The binder, a nanobody, covers a patch of short helices and loops on an HNH nuclease domain-containing protein from Cyanobacteriota. This surface mixes hydrophobic and charged side chains and includes the C-terminal tail of the sequence shown.

Target sequence: METNSADNLARLYGELFVLLQQEEKLRQETERKLEKAKAVIDPRKQFNNWLKTNSGQTWKRKQFELQGSMCAACKTSLRFEDAVVHHVLPLKDFGSAANKPENFKLLHPGCNLAIGTKIVDF

Starting nanobody: EVQLVESGGGLVQAGGSLRLSCAASGFTVSSRRMGWYRQAPGKQRVVVASIDYEGATFYPDSVKGRFTISRDNAKNTVYLQMNSLKPEDTAVYYCAKLGRPHGNQKHWGQGTQVTVSS

At the start, the binder's CDR1 and CDR3 loops gather around the target's tail, Ile119 to Phe122, and CDR3 also reaches target Ala73 and Cys74. CDR2 and the nearby framework lie over target Leu89 and Phe94.

All structures and outcomes here are computed, with each predicted complex judged at its interface, and none is measured. Each step mutates the baseline, meaning the best binder so far, and is compared with it.

Problem: What does Leu98Tyr, in CDR3, do to the starting design?

Solution: It is predicted to improve binding and joins the baseline. Leucine rests against target Ile119, while tyrosine keeps that contact and adds Val120. The longer, flat side chain probably covers more of the tail's hydrophobic surface.

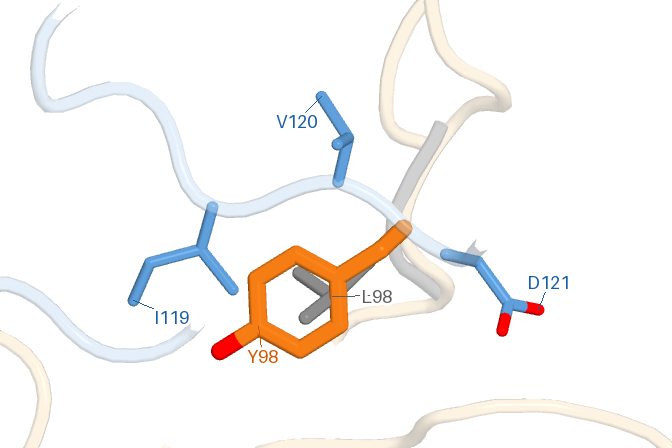
Leu98Tyr beside target Ile119, Val120 and Asp121, with the old side chain in gray, the new one in orange and target residues in blue. Each close-up shows one of several predicted models, with close polar atoms joined by dashes; only those that persist from model to model count as bonds in the text.

Problem: How does Pro101Ile, further along CDR3, fare?

Solution: The calculation disfavors it, so proline stays. Isoleucine retains proline's contacts with target Ala73, Val120 and Phe122 and even adds Ile115. Elsewhere, however, binder Tyr98 loses target Val120, and binder Arg100 loses its hydrogen bond to the backbone of target Asp121. Proline's rigid ring may hold the loop in a shape that serves its neighbors.

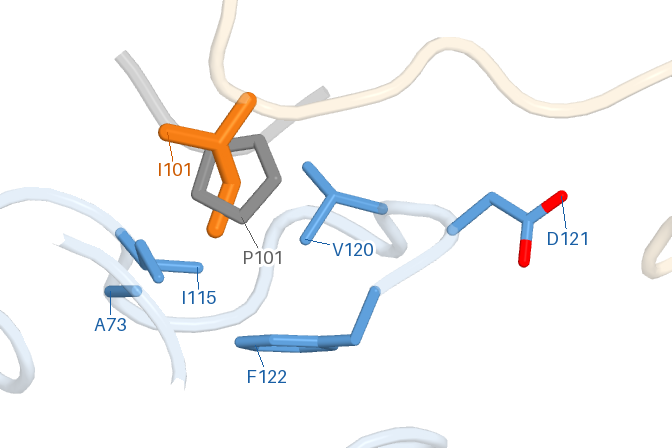
Pro101Ile among target Ala73, Ile115, Val120, Asp121 and Phe122.

Problem: What happens when CDR2 takes Phe58Gly and Tyr59Asp together?

Solution: The variant is predicted to bind far worse and is dropped. In the baseline, Phe58 lies against target Leu89, Phe94 and Asn103, while Tyr59 only grazes target Phe94 and Ala97. The variant cannot be placed reliably on the target. Stripping a ring from a hydrophobic patch and adding a charge nearby could both be costly, and this step does not separate them.

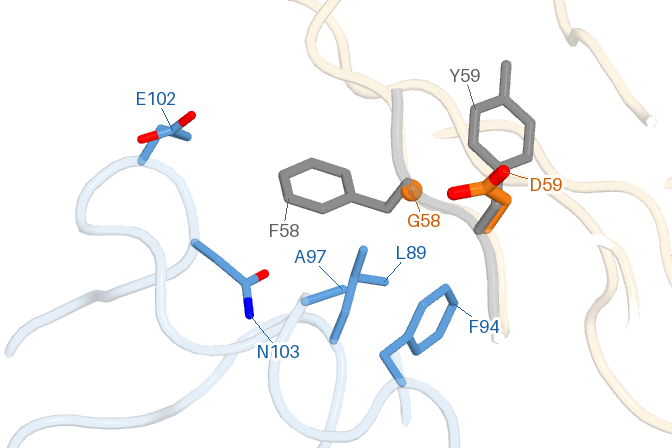
Phe58Gly and Tyr59Asp laid onto the baseline's pose, with target Leu89, Phe94, Ala97, Glu102 and Asn103.

Problem: What is the effect of Gly99Arg in CDR3?

Solution: It is computed to be strongly unfavorable, and glycine remains. Gly99 forms a backbone-to-backbone hydrogen bond with target Asp121, whereas the arginine variant has no dependable binding geometry. A positive charge might seem suited to a nearby aspartate, but such a close approach of two backbones may leave no room for it.

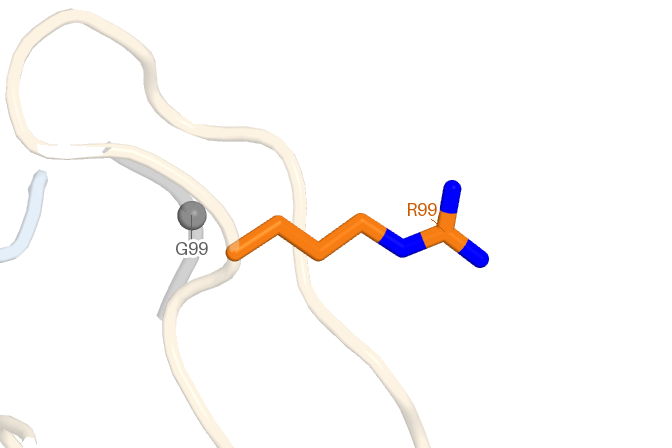
Gly99Arg laid onto the baseline's pose, with no target residue near enough to be drawn.

Problem: How does an uncharged residue do at that position, with Gly99Leu?

Solution: This mutation is predicted to impair binding severely and is set aside. No convincing complex emerges in place of the one with glycine's hydrogen bond to target Asp121. Since leucine is neutral, the difficulty probably goes beyond charge.

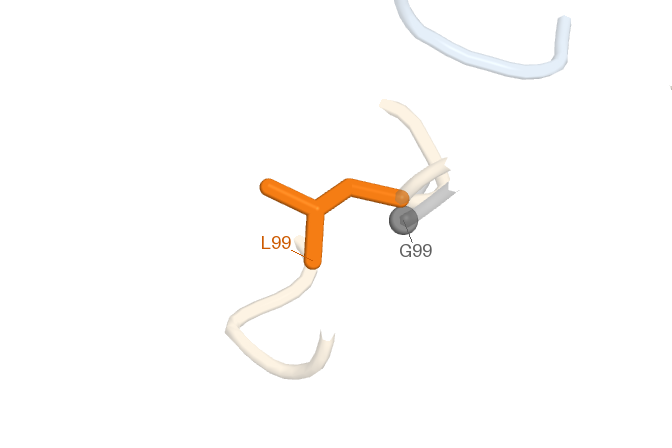
Gly99Leu, with no target residue close enough to appear.

Problem: What follows from Arg32Lys in CDR1?

Solution: Predicted binding is essentially unchanged, and the baseline keeps arginine. Both side chains are positive, and in this comparison each only brushes target Asp121. Binder Arg100 also comes near the like-charged target Lys75 in the variant, with no evident net cost.

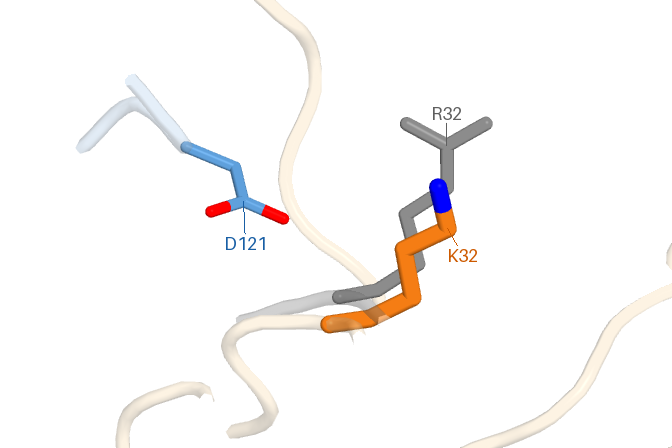
Arg32Lys near target Asp121.

Problem: How does Arg33Phe in CDR1 combine with Pro101Leu in CDR3?

Solution: The pair is computed to be unfavorable and is not kept. Phe33 touches target Val88, Leu89, Ile119, Val120 and Asp121, but lacks the backbone hydrogen bond that Arg33 makes to Asp121. Leu101 trades target Ala73, Val120 and Phe122 for Ile115.

As with Pro101Ile, binder Tyr98 loses target Val120 and binder Arg100 loses its bond to the target Asp121 backbone. That echo suggests that removing proline contributes, though either mutation may carry a cost.

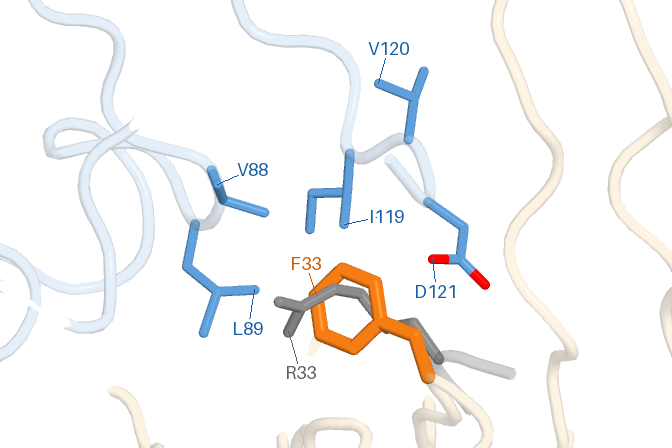
Arg33Phe with target Val88, Leu89, Ile119, Val120 and Asp121.

Problem: What does a different ring, Tyr98His, do in CDR3?

Solution: The calculation finds little difference, so tyrosine stays. Histidine meets target Ile119 and Val120 just as tyrosine does. A flat ring spanning both residues seems to matter more than tyrosine's hydroxyl group.

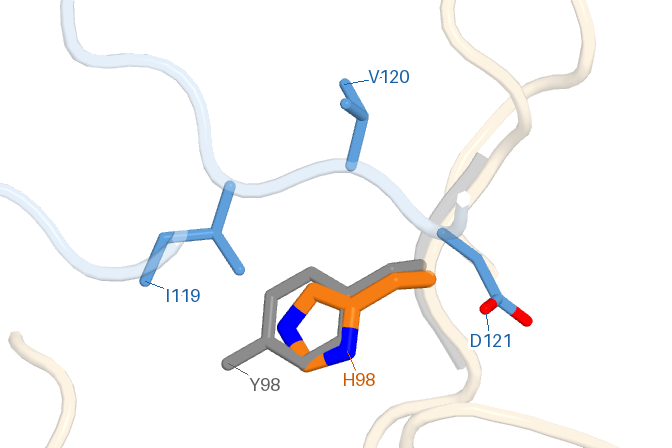
Tyr98His beside target Ile119, Val120 and Asp121.

Problem: How does CDR3 respond to Gly99Ile?

Solution: The variant is heavily disfavored by the calculation and is discarded. Its position on the target is uncertain, so nothing can be said to replace glycine's backbone bond to target Asp121. Arginine, leucine and isoleucine all fare alike, suggesting that the loop needs either glycine's small size or the backbone angles it allows.

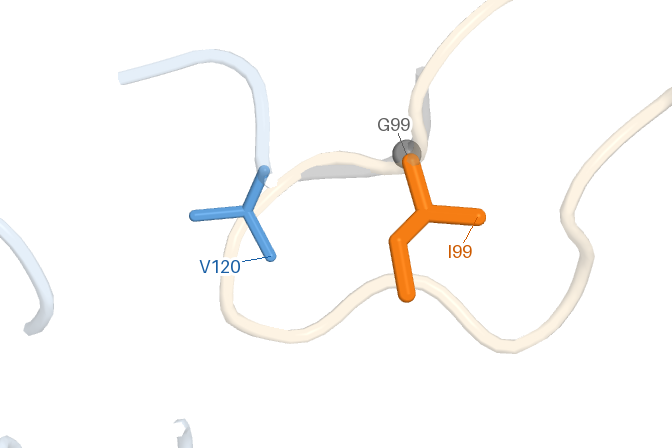
Gly99Ile with target Val120.

Problem: What comes of pairing Ser50Phe in CDR2 with Pro101Tyr in CDR3?

Solution: This design is predicted to bind much worse, and the baseline stands. Ser50 sits against target Leu89, and Pro101 against target Ala73, Val120 and Phe122. With both enlarged, no trustworthy arrangement is found. Crowding at either site or a change in loop shape could be responsible.

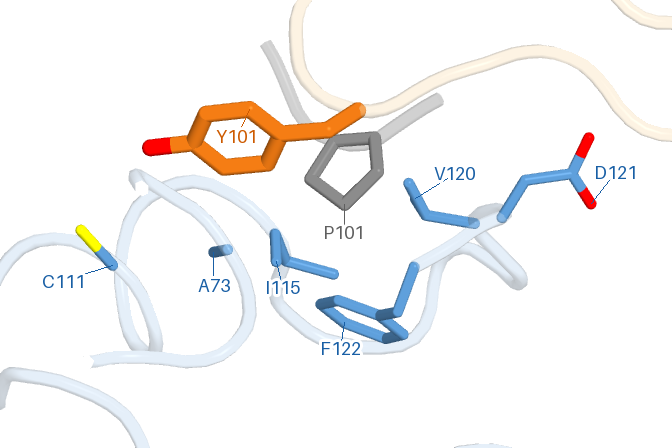
Pro101Tyr among target Ala73, Cys111, Ile115, Val120, Asp121 and Phe122.

Problem: What results from Tyr53Ser in CDR2 together with His102Tyr in CDR3?

Solution: The calculation favors this step, and both mutations enter the baseline. Binder position 53 has no consistent target contact before or after. His102 in the baseline touches only target Ala73, whereas Tyr102 reaches target Ala73, Cys74, Cys111 and Ala114. A larger ring spread over these small, mostly nonpolar residues is a plausible source of the gain, although neither mutation is tested alone.

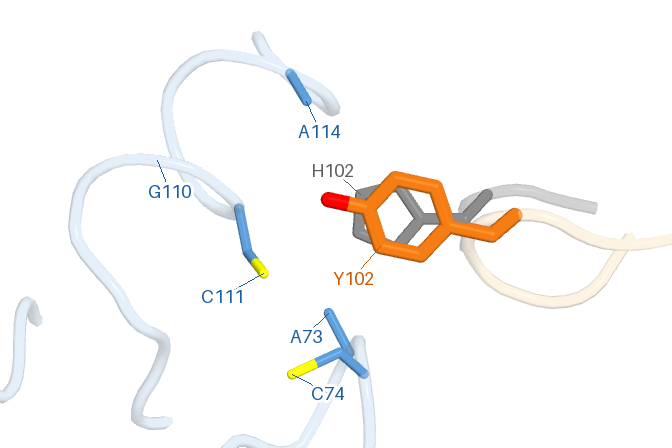
His102Tyr with target Ala73, Cys74, Gly110, Cys111 and Ala114.

Problem: On this new baseline, what does Tyr98Leu do in CDR3?

Solution: It is predicted to impair binding, so tyrosine is retained. Leucine holds on to target Ile119 but gives up Val120. This mirrors the first step and supports the idea that covering both residues is useful.

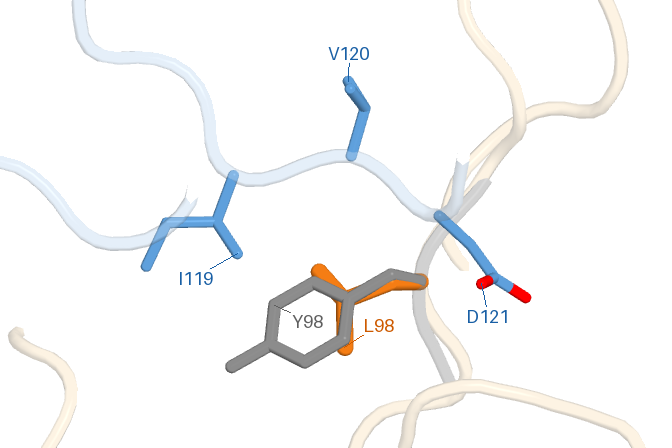
Tyr98Leu beside target Ile119, Val120 and Asp121.

Problem: How do Arg33Glu in CDR1 and Tyr98Val in CDR3 fare together?

Solution: They are computed to be highly unfavorable, and neither is adopted. In the baseline, Arg33 contacts target Val88 and Asp121, with a backbone hydrogen bond to the latter, and Tyr98 covers target Ile119 and Val120. The variant yields no reliable complex. Glutamate may repel the target's aspartate, and valine may be too short to span the tail, but their separate effects are unknown.

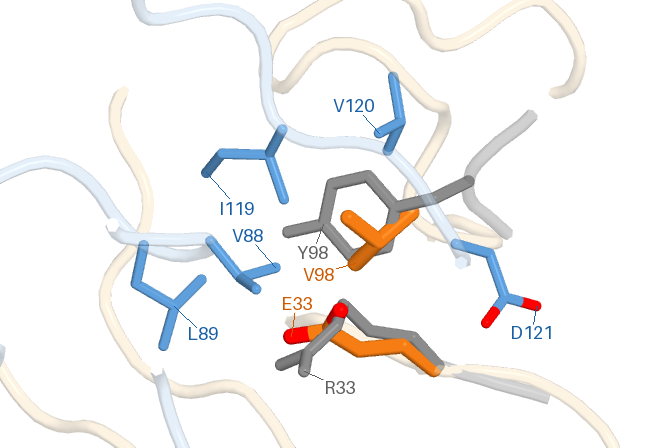
Arg33Glu and Tyr98Val laid onto the baseline's pose, with target Val88, Leu89, Ile119, Val120 and Asp121.

Problem: What happens with Ser31Asn in CDR1 plus Phe58Ile in CDR2?

Solution: The variant is predicted to bind worse and is left behind. Ser31 makes glancing contact with target Asp121, while Asn31 has no steady partner. Ile58 keeps target Leu89, Phe94 and Asn103 but misses target Lys100 and Glu102, which phenylalanine reaches in this baseline. That smaller footprint is the likelier cause, though a share for Asn31 cannot be excluded.

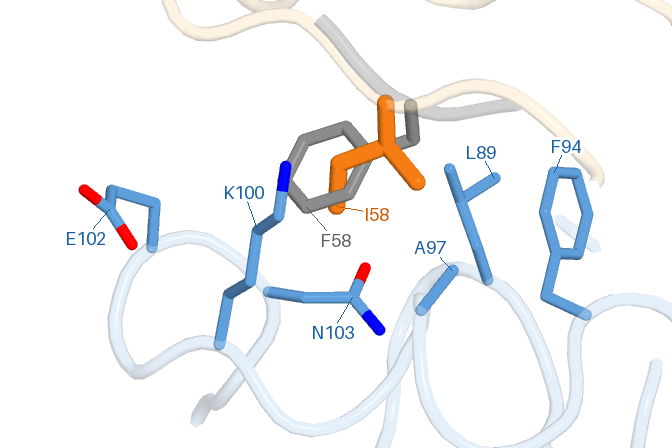
Phe58Ile among target Leu89, Phe94, Ala97, Lys100, Glu102 and Asn103.

Problem: What does a larger ring, Tyr102Trp, do in CDR3?

Solution: It is computed to be roughly neutral, and tyrosine stays. Tryptophan keeps target Cys111 and Ala114 and gains Ile115, but leaves Ala73 and Cys74. The contact shifts along the target, and the gains and losses appear to cancel.

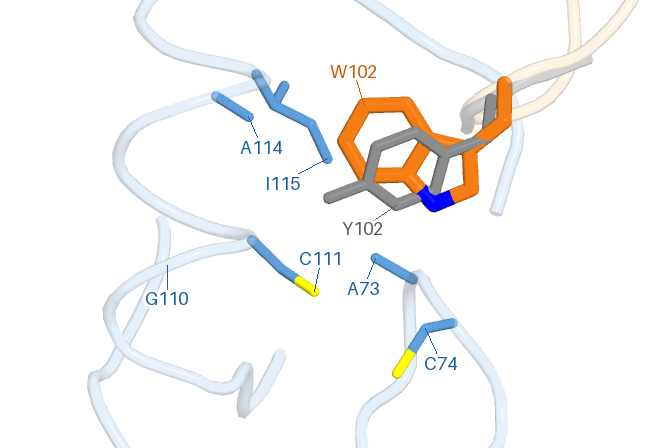
Tyr102Trp with target Ala73, Cys74, Gly110, Cys111, Ala114 and Ile115.

Problem: What is the effect of Ala56Asn in CDR2?

Solution: The variant is predicted to bind better and becomes the baseline. Alanine hardly reaches target Glu102, whereas asparagine settles against it. A longer, polar side chain probably suits this charged spot, although no specific hydrogen bond is identified.

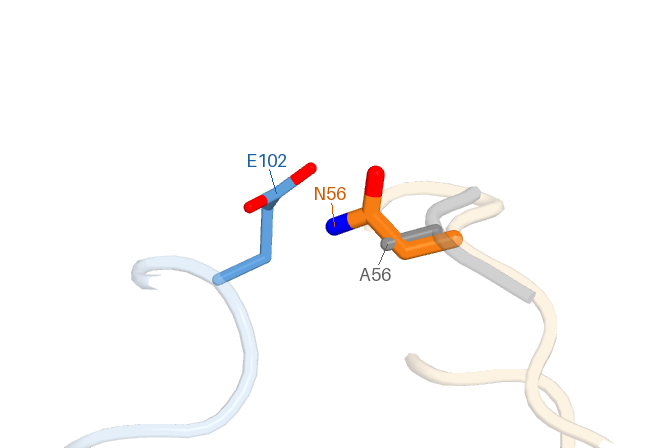
Ala56Asn next to target Glu102.

The best design of the series carries Tyr53Ser, Ala56Asn, Leu98Tyr and His102Tyr. It is predicted to bind far better than the start, and its interface is modelled with confidence.

Final nanobody: EVQLVESGGGLVQAGGSLRLSCAASGFTVSSRRMGWYRQAPGKQRVVVASIDSEGNTFYPDSVKGRFTISRDNAKNTVYLQMNSLKPEDTAVYYCAKYGRPYGNQKHWGQGTQVTVSS

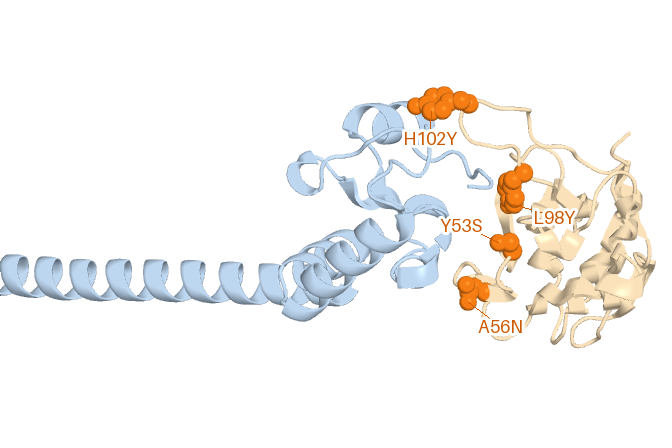
The whole final complex, with the target in pale blue, the binder in pale orange and the side chains that differ from the start as orange spheres.

The predictions favor a binder that holds the target's tail around Asp121. Binder Arg33 and Gly99 make backbone hydrogen bonds to that aspartate, and binder Arg100 adds a salt bridge along with hydrogen bonds to the tail's backbone. Beside them, the preferred choices are a ring at binder position 98, tyrosine or histidine, across target Ile119 and Val120, and proline at 101 against target Ala73, Val120 and Phe122.

Away from the tail, the favored designs place tyrosine or tryptophan at binder position 102, over target Cys111 and Ala114. In CDR2 they keep Phe58 on target Leu89 and Phe94, a small Ser50 against Leu89, and a polar Asn56 against target Glu102. The binder's framework residues Val47 and Pro60 add nonpolar cover for target Phe94.

The calculations argue most directly against a bulky residue at binder position 99, isoleucine for Pro101 and leucine at 98. Paired mutations also suggest avoiding a smaller residue at 58, a large one at 50 and an acidic one at 33. Extra contacts are not enough for a predicted gain when they come at the expense of the hydrogen bonds and packing around the target's tail.